Biochemist: Our target is the DUF982 domain-containing protein from the Rhizobium/Agrobacterium group, and the binder is an antibody Fv. Which surface does it cover?

Structural biologist: Mostly helix, edged by loops and a bit of strand. It carries a cluster of acidic side chains, an exposed phenylalanine, an arginine, and a loop with a proline and an isoleucine. Poses and rankings alike are computed; none of these effects has been tested at the bench.

Biochemist: Here are the sequences, with each chain numbered straight through from its first residue.

Target: MANTLFDKPLFVKTSRYVQELASLEDVFDFLDEWPIDKRGDTYEVLSKACRMAAQGIFPLPAIRENVRRFLLKERVLANIEEVPLFAGRTTDRNLGS

Starting design: VH: QVQLQESGAELVRPGASVKLSCKASGYNSKNYYMNWVKQRPGQGLEWIGNIILSSGDTNYNQKFKDKATLTVDKSSNTAYIQLSSPTSEDSAVYYCTRSGERRSYWGQGTTLTVSA VL: DIQLTQSPALMSASPGEKVTMTCSASSSVDQLYWYQQKPRSSPKPWIYLTSNLQSGVPARFSGSGSGTSYSLTISSMEAEDAATYYCQQASPSSVTFGGGTKLELK

This is the structural model for those sequences.
Amino acid sequence: MANTLFDKPLFVKTSRYVQELASLEDVFDFLDEWPIDKRGDTYEVLSKACRMAAQGIFPLPAIRENVRRFLLKERVLANIEEVPLFAGRTTDRNLGS
Amino acid sequence: QVQLQESGAELVRPGASVKLSCKASGYNSKNYYMNWVKQRPGQGLEWIGNIILSSGDTNYNQKFKDKATLTVDKSSNTAYIQLSSPTSEDSAVYYCTRSGERRSYWGQGTTLTVSA
Amino acid sequence: DIQLTQSPALMSASPGEKVTMTCSASSSVDQLYWYQQKPRSSPKPWIYLTSNLQSGVPARFSGSGSGTSYSLTISSMEAEDAATYYCQQASPSSVTFGGGTKLELK
């Protein structure tokens, strides 16, 4: 898989911080943390699409859009204006550090 | 950092029930499947089943349905496997593992020896 | 019930040789994973989703395949690569492992 980096990151708001999704790898890590009791049809379709992208079958920009729509539907999509400081790391980002 | 710490090695007599543990640390969420995997000496890996730490809901490999009981203690982030009526065929290393699409974490394994 | 058959069960390679091992599924699979296991150690995640190397896995490793036929390749054998390799498929409620390929340093 040659390039998994999105041209623009997506941001997920949580109860305590904002998580950056800049790549397909970040999306897999996010989906793995998604609550099991919320893993309905939309989650499964997105997960399958992401797996196909990892195998080179789906284009990355289409995956980014599908992830964006999922975050919007689940009401966890943040935009750049909702993030006071732009953070580059996804696994340990904390505004107060 | 995610770590899975399994209980120490066990030596039991046939028929004596045994309970092995796997304590998870380094996570904030309990919404994961914890899997149990058996490996007999010189043999491959067999999936026993899994359990959701937050709810206690289980899935079992049919082969192990009458042998293994999976439980959790949510307050201590600890998963358990209890083996009923152990025989020499139950002598193995037992792993706990927590896997997603990309990341996979494994305990160090617990060796169970069922004496002849 | 998906069965995974790994070939060969045992193989040897000298330093610098190319190594290829295979994993065949009884029916088409979506998610194929590889693990490396050394003696007295737990299996280590090695390759996820057919071809993606886990962090810290040397670039000499690669994975490929689709449908029912998958392979793991080492472009140039190193002594540290001697281990047993397992393939795995998973669904939310079911997991299957291959029987393993033991790779020895010649």
């Amino acid at each position: 898989m040659a390039n998994t980096l999105f041209d623009k990151p997506l941001f997920v708001k949580t109860s305590r911080y904002v998580q950056e999704l800049a790549s397909l790898e970040d999306v897999f890590d996010f989906l793995d943390e998604w609550p099991i009791d919320k893993r309905g049809d939309t989650y499964e379709v997105l997960s399958k699409a992401c797996r196909m992208a990892a195998q080179g079958i789906f284009p990355l920009p289409a995956i980014r859009e599908n992830v964006r729509r999922f975050l919007l539907k689940e009401r966890v999509l943040a935009n750049i204006e909702e993030v006071p400081l732009f953070a580059g790391r996804t696994t340990d980002r904390n505004l107060g550090s | 950092q995610v770590q899975l710490q399994e209980s120490g090695a066990e030596l039991v007599r046939p028929g004596a029930s045994v309970k092995l543990s796997c304590k998870a640390s380094g996570y904030n969420s309990k919404n994961y499947y914890m899997n149990w995997v058996k490996q007999r000496p010189g043999q491959g890996l067999e999936w026993i089943g899994n359990i959701i730490l937050s709810s206690g809901d289980t899935n079992y490999n049919q082969k192990f349905k009458d042998k293994a009981t999976l439980t959790v203690d949510k307050s201590s982030n600890t998963a358990y496997i209890q083996l009923s009526s152990p025989t020499s065929e139950d002598s193995a290393v037992y792993y706990c593992t927590r896997s997603g699409e990309r990341r996979s974490y494994w305990g160090q394994g617990t060796t169970l020896t069922v004496s002849a | 019930d998906i069965q995974l058959t790994q070939s060969p069960a045992l193989m040897s390679a000298s330093p610098g040789e190319k190594v290829t091992m295979t994993c065949s599924a009884s029916s088409s699979v979506d998610q194929l994973y590889w693990y490396q296991q050394k003696p007295r150690s737990s299996p280590k995640p090695w390759i996820y989703l057919t071809s993606n190397l886990q962090s810290g896995v040397p670039a000499r490793f690669s994975g490929s395949g689709s449908g029912t036929s998958y392979s793991l390749t080492i472009s140039s054998m190193e002594a540290e690569d001697a281990a047993t390799y397992y393939c795995q498929q998973a669904s939310p409620s079911s997991v299957t492992f291959g029987g393993g390929t033991k790779l020895e340093l010649k």

Biochemist: The first mutant pairs HC Tyr33 to Arg, in CDR1, with LC Asp30 to Val, in CDR1. Tyr33 rests on target Ile36, and the backbone of Asp30 hydrogen-bonds to target Gln55. What happens?

Structural biologist: It ranks far lower than the starting design, which stays the incumbent. No reliable pose emerges, so there are no new contacts to read. A charged arginine probably suits greasy Ile36 poorly, but the pair can't be separated.

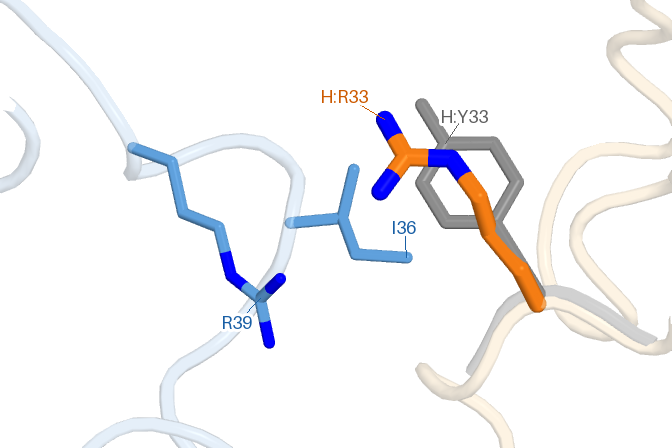
Close-up of HC Tyr33 to Arg, the mutant laid onto the earlier design's pose, with the old side chain gray, the new one orange, and target Ile36 and Arg39 blue. These views use one predicted model apiece and draw its polar contacts as dashes; the description keeps to bonds found in a majority of the models.

Biochemist: Next is HC Arg102 to Ser, in CDR3. The arginine lies against target Glu25 and forms a salt bridge with target Asp29. Does the swap matter?

Structural biologist: It is predicted to strengthen binding, and Ser102 is carried forward. The serine sits against target Phe28, HC Ser29 gains a hydrogen bond to target Glu33, and HC Tyr33 lets go of Ile36. Neighboring HC Arg103 also pairs with Asp29, so a second arginine may be dispensable.

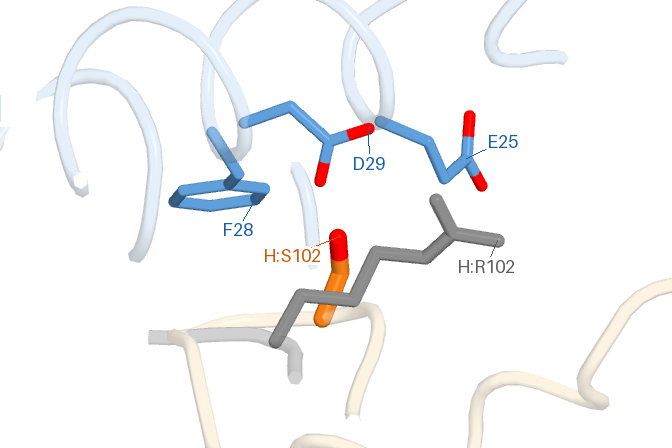
Close-up of HC Arg102 to Ser, with target Glu25, Phe28 and Asp29.

Biochemist: Now HC Tyr32 to Phe, in CDR1, together with HC Arg98 to Tyr, in CDR3. Tyr32 only grazes target Asp32, while Arg98 holds a salt bridge with target Glu33.

Structural biologist: This mutant is predicted to bind worse, so the incumbent stands. Phe32 makes no lasting contact and Tyr98 merely brushes Asp32. Ser29 loses its hydrogen bond to Glu33, and Arg103 loses its contacts with Glu25 and Asp26. The likeliest reason is the missing positive charge beside Glu33, though both swaps came together.

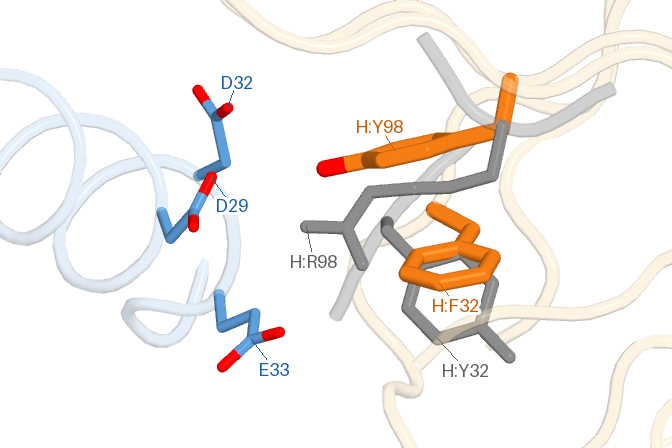
Close-up of HC Arg98 to Tyr and HC Tyr32 to Phe, with target Asp29, Asp32 and Glu33.

Biochemist: What about HC Ser102 to Met with LC Leu53 to Met, in CDR2? The serine touches target Phe28, and Leu53 touches target Met1.

Structural biologist: Predicted binding is about unchanged, and the incumbent is kept. Met102 covers Glu25 as well as Phe28, but Met53 loses Met1 and the pose shifts. LC Asp30 gains a salt bridge with target Arg51, while Arg103 gives up Glu25 and Asp26. Gains and losses may simply offset.

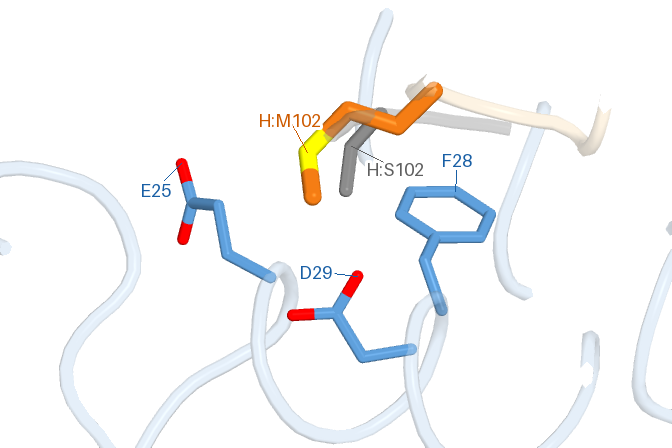
Close-up of HC Ser102 to Met, with target Glu25, Phe28 and Asp29.

Biochemist: Then HC Ser29 to Ile, in CDR1, plus HC Tyr105 to Phe, in CDR3. Ser29 hydrogen-bonds to target Glu33; Tyr105 skims target Asp29.

Structural biologist: The pair ranks lower and is dropped. Neither new side chain finds a steady partner, and HC Tyr27 and Arg103 lose contacts with Glu33 and Glu25. Both swaps remove a hydroxyl near an acid, which plausibly hurts, but the blame can't be divided.

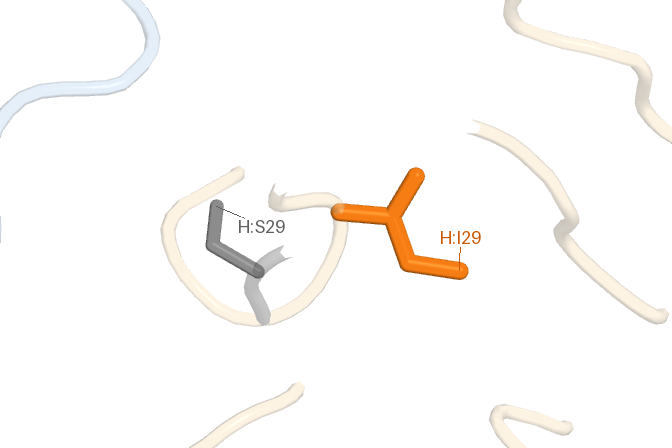
Close-up of HC Ser29 to Ile, with the old binder laid onto the new pose; no target residue is close enough to be drawn.

Biochemist: HC Asn28 to Tyr, in CDR1, comes with HC Ser99 to Ile, in CDR3. Asn28 leans on target Tyr17, and Ser99 has no steady target contact.

Structural biologist: Together they are predicted to bind better, and both go into the new incumbent. Oddly, Tyr28 only skims Tyr17 and Glu33, and Ile99 touches nothing. The clearer gain is at HC Arg98, whose side chain now hydrogen-bonds to the backbone of Asp29 and lies along Glu33. The direct contacts don't explain the result, and neither swap earns sole credit.

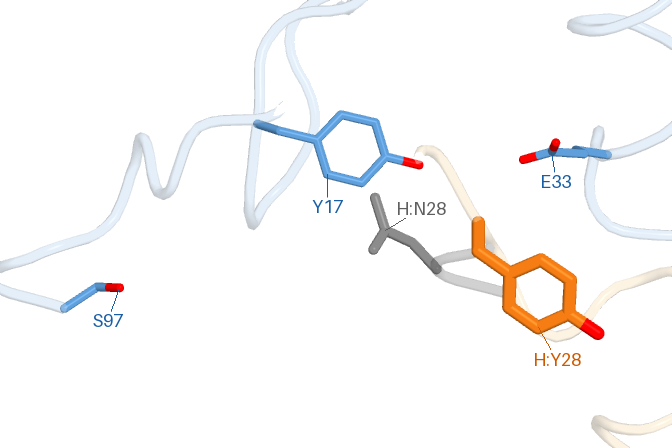
Close-up of HC Asn28 to Tyr, with target Tyr17, Glu33 and Ser97.

Biochemist: A single swap now: HC Gly100 to Ser, in CDR3. The glycine just grazes target Asp32.

Structural biologist: Predicted binding falls sharply, so Gly100 remains. Ser100 does hydrogen-bond to Asp29 and rest on Asp32, yet the pose shifts. The backbone hydrogen bond from HC Glu101 to Asp32 disappears, as does Arg103's packing against Asp29. There is probably little room for even a small side chain here.

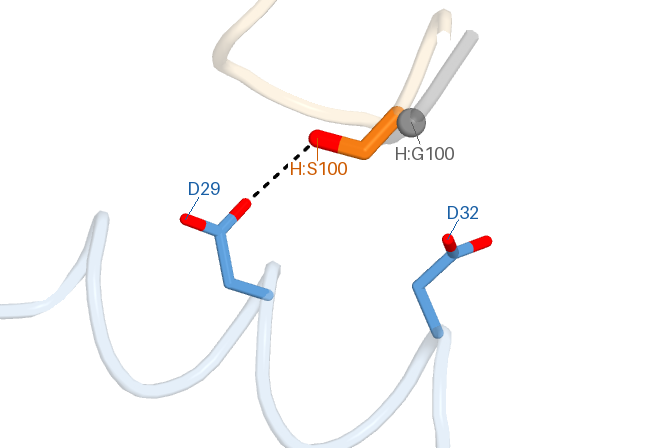
Close-up of HC Gly100 to Ser, with target Asp29 and Asp32.

Biochemist: HC Ser102 to Ile and HC Tyr105 to Lys, both in CDR3? Ser102 sits on target Phe28, and Tyr105 now hydrogen-bonds to target Asp29.

Structural biologist: That mutant ranks far lower, and the incumbent holds. Ile102 reaches Glu25 and Phe28, but Lys105 has no steady contact. Arg103 loses its salt bridge with Asp26, and LC Tyr48 its hydrogen bond to Glu25. Lost polar contacts with the acids are a likely cause, whichever swap is responsible.

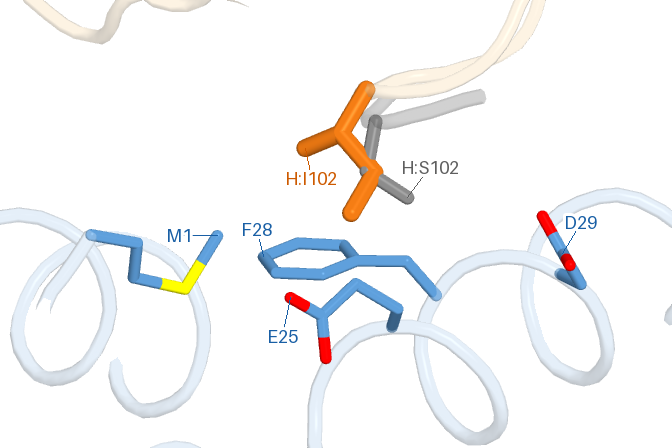
Close-up of HC Ser102 to Ile, with target Met1, Glu25, Phe28 and Asp29.

Biochemist: HC Glu101 to Ile, also in CDR3, stands alone. The glutamate contacts target Phe28, pairs with target Arg51, and lies near like-charged Asp32, to which its backbone hydrogen-bonds.

Structural biologist: This one is predicted to improve binding, and Ile101 joins the incumbent. It keeps the contacts with Phe28 and Arg51 and the backbone hydrogen bond, giving up only the charge. Losing the salt bridge seems to cost less than is gained by removing a negative charge beside Asp32.

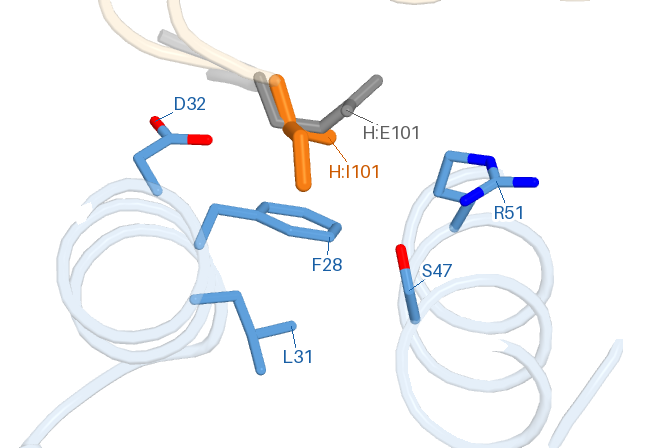
Close-up of HC Glu101 to Ile, with target Phe28, Leu31, Asp32, Ser47 and Arg51.

Biochemist: HC Tyr32 to Asn, in CDR1, with LC Thr50 to Tyr, in CDR2? Tyr32 grazes target Asp32 and Glu33, and Thr50 grazes target Gln55.

Structural biologist: The mutant ranks lower and goes no further. Asn32 gains a hydrogen bond to Glu33 and Tyr50 lies on Gln55, but the backbones of HC Tyr28 and Ser29 lose their hydrogen bonds to Glu33. The new contacts may come at the expense of the loop's own hold.

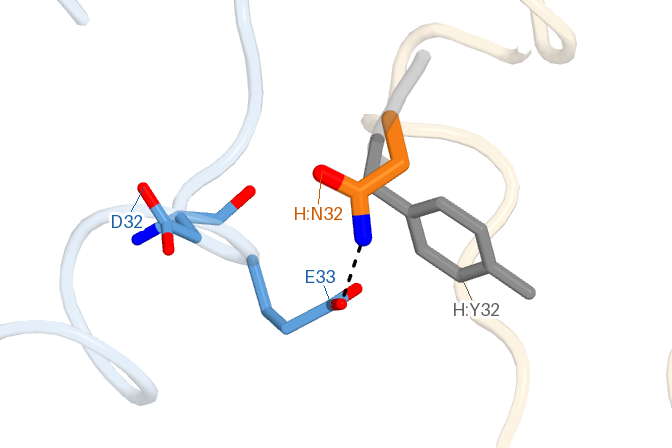
Close-up of HC Tyr32 to Asn, with target Asp32 and Glu33.

Biochemist: On the light chain, consider LC Leu53 to Phe alone, in CDR2. The leucine has no steady target contact in the incumbent.

Structural biologist: There is next to no change in predicted binding, so the leucine stays. Phe53 does settle on target Met1, but one extra hydrophobic contact there appears to be worth little.

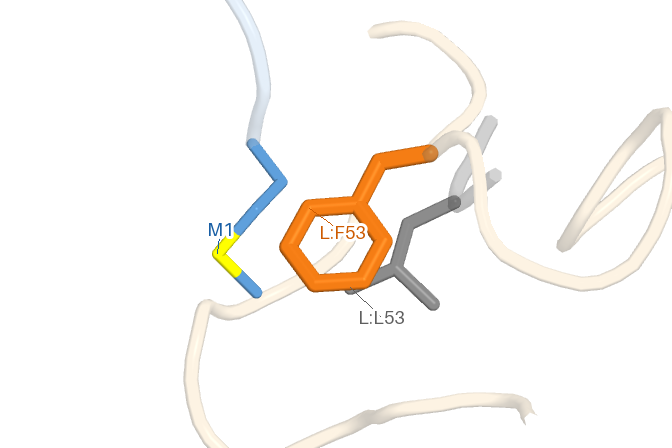
Close-up of LC Leu53 to Phe, with target Met1.

Biochemist: HC Ser102 to Phe, in CDR3, arrives with LC Asp30 to Tyr, in CDR1. The serine touches target Phe28, and Asp30 has no steady contact.

Structural biologist: Predicted binding is much weaker, and the incumbent is unchanged. Phe102 gathers many contacts, including Phe28, Leu31 and Arg51, while Tyr30 finds none. But the pose shifts, and HC Ile52 comes off target Ile36. The bulky ring may gain its contacts by displacing others, though Tyr30 could contribute.

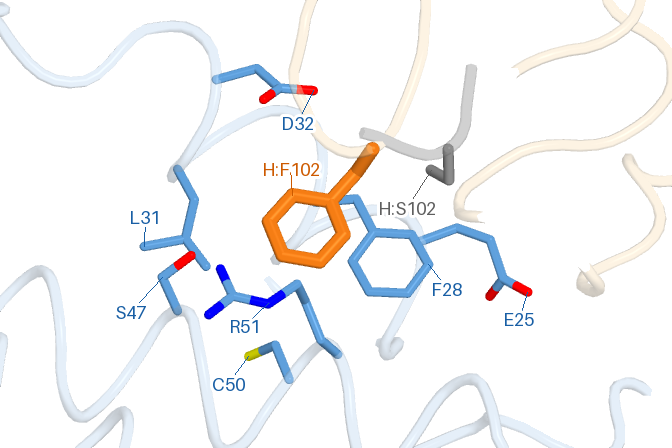
Close-up of HC Ser102 to Phe, with target Glu25, Phe28, Leu31, Asp32, Ser47, Cys50 and Arg51.

Biochemist: HC Tyr32 to Phe returns, this time with LC Val95 to Ile, in CDR3. Tyr32 still only skims target Asp32 and Glu33, and Val95 has no steady target contact.

Structural biologist: The pair ranks higher, and both swaps are carried forward. Phe32 skims the same two acids and Ile95 touches nothing, so the contacts don't explain the gain. It does suggest that Phe32 isn't harmful in itself; its earlier appearance coincided with the loss of Arg98.

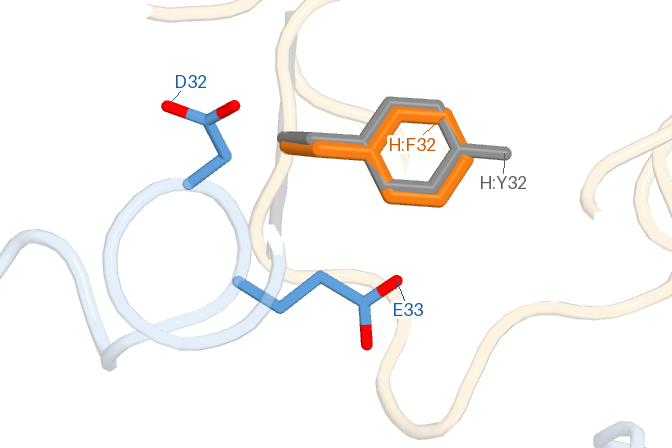
Close-up of HC Tyr32 to Phe, with target Asp32 and Glu33.

Biochemist: Back in HC CDR1, Tyr28 to Trp joins Ser29 to Ala. Tyr28 now lies on target Tyr17, Gln19 and Arg93. Both backbones hydrogen-bond to target Glu33, and the Ser29 side chain hydrogen-bonds to Glu33's backbone.

Structural biologist: It is predicted to bind worse, and the incumbent remains. Trp28 has no steady contact; Ala29 rests on Glu33 but has no hydroxyl to hydrogen-bond with. That loss, or tryptophan's extra size, could be responsible.

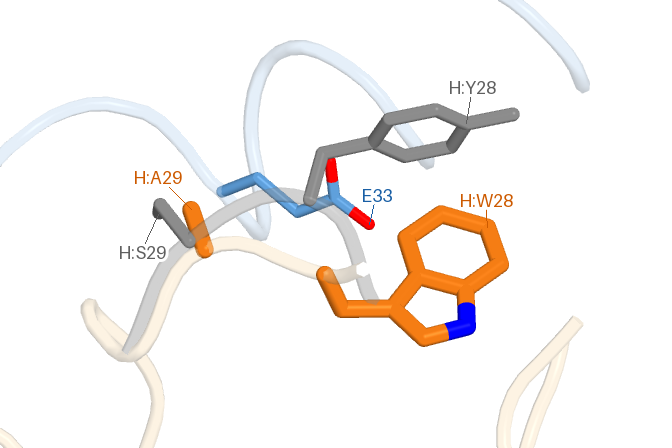
Close-up of HC Tyr28 to Trp and HC Ser29 to Ala, with the old binder laid onto the new pose and target Glu33 drawn.

Biochemist: And HC Tyr28 to Ser with HC Ser102 to Arg, in CDR3? The tyrosine has the contacts just described, and Ser102 touches target Phe28.

Structural biologist: This mutant also ranks lower and is set aside. Arg102 regains the salt bridge with Asp29, but Ser28 reaches nothing, the pose shifts, and Ser29 loses its hydrogen bonds to Glu33. Serine is probably too small to replace tyrosine's contacts, and the extra salt bridge doesn't make up the difference.

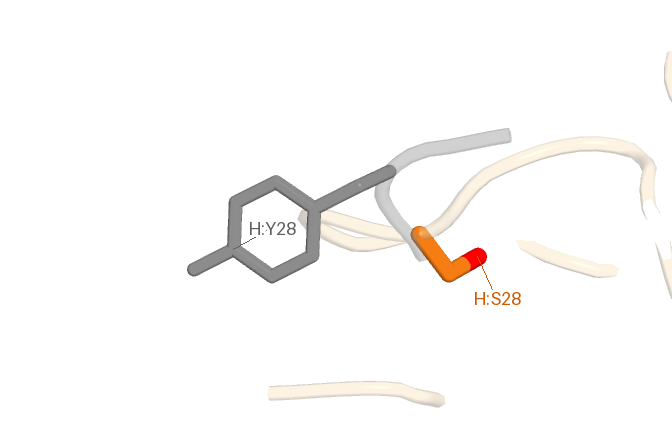
Close-up of HC Tyr28 to Ser, with the old binder laid onto the new pose; no target residue is close enough to be drawn.

Biochemist: Suppose HC CDR1 takes two arginines, Gly26 to Arg and Tyr27 to Arg. Gly26 grazes target Leu95; Tyr27 grazes Leu95 and Glu33.

Structural biologist: Predicted binding weakens, so neither is kept. Neither arginine holds a steady contact, and the Tyr28 and Ser29 backbones lose their hydrogen bonds to Glu33. Two large charged side chains may disturb the loop more than any attraction to the acid repays.

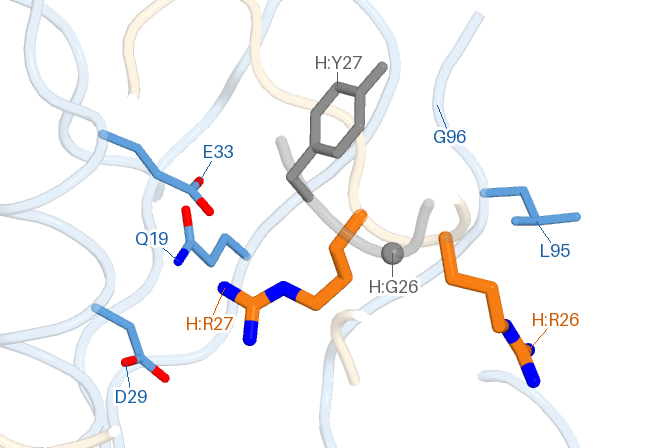
Close-up of HC Tyr27 to Arg and HC Gly26 to Arg, with target Gln19, Asp29, Glu33, Leu95 and Gly96.

Biochemist: In HC CDR3, Ile101 to Arg comes with Arg103 to Val. Ile101 contacts target Phe28 and Arg51, and Arg103 forms salt bridges with target Asp26 and Asp29.

Structural biologist: The drop in rank is large, and the incumbent survives. No trustworthy pose is predicted. Charge offers a likely reason: the pair puts a positive side chain near Arg51 and takes one away from the acids.

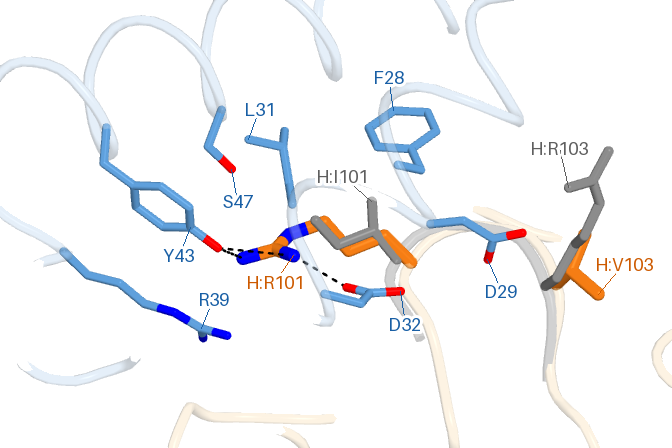
Close-up of HC Ile101 to Arg and HC Arg103 to Val, with target Phe28, Asp29, Leu31, Asp32, Arg39, Tyr43 and Ser47.

Biochemist: HC Tyr27 to Phe, in CDR1, and HC Gly100 to Gln, in CDR3? Tyr27 skims target Glu33 and Leu95, and Gly100 skims target Asp32.

Structural biologist: Much worse predicted binding, so both are rejected. Gln100 lies on Asp32, but the pose shifts and the Tyr28 and Ser29 backbones again lose Glu33. This fits the idea that position 100 has no room for a side chain, although Phe27 may share the blame.

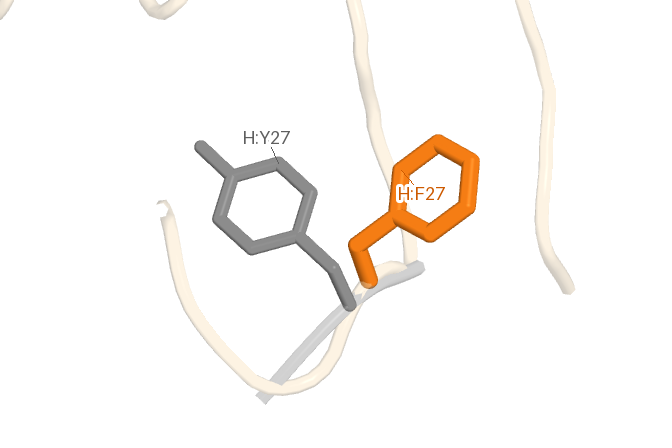
Close-up of HC Tyr27 to Phe, with the old binder laid onto the new pose; no target residue is close enough to be drawn.

Biochemist: So which design ends up on top?

Structural biologist: The incumbent from the Phe32 and LC Ile95 pair. Relative to the start it carries HC Tyr28, Phe32, Ile99, Ile101 and Ser102, plus LC Ile95, and it is predicted to bind far better.

Final design: VH: QVQLQESGAELVRPGASVKLSCKASGYYSKNFYMNWVKQRPGQGLEWIGNIILSSGDTNYNQKFKDKATLTVDKSSNTAYIQLSSPTSEDSAVYYCTRIGISRSYWGQGTTLTVSA VL: DIQLTQSPALMSASPGEKVTMTCSASSSVDQLYWYQQKPRSSPKPWIYLTSNLQSGVPARFSGSGSGTSYSLTISSMEAEDAATYYCQQASPSSITFGGGTKLELK

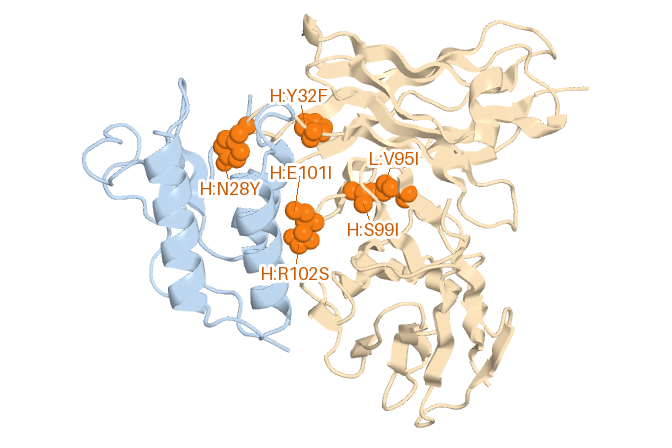
The whole final complex, target pale blue and binder pale orange, with the side chains that differ from the start as orange spheres.

Biochemist: What, then, does this target want from a binder?

Structural biologist: The predictions favor positive charge facing the acids: HC Arg103 toward Glu25, Asp26 and Asp29, and HC Arg98 toward Glu33. Mutants lacking either rank lower, though always with a second swap. Between them, position 101 favors an uncharged, greasy side chain against Phe28 and Arg51; isoleucine beats glutamate on its own, and arginine fails in a pair.

Biochemist: And the tight spots?

Structural biologist: Keep HC Gly100, since serine alone is costly there. At HC 102, serine beats arginine directly and methionine is tolerated, while isoleucine and phenylalanine appear only in poor pairs. In HC CDR1, tyrosine at 28 and serine at 29 look best for holding Glu33, again judged from paired swaps. An aromatic HC Tyr33 suits Ile36, with arginine there doubtful. The light chain adds contacts around Glu25, Phe28 and Arg51, but LC 53 seems to matter little. Above all, avoid gaining one contact at the price of the pose: several mutants do that, and they rank lower.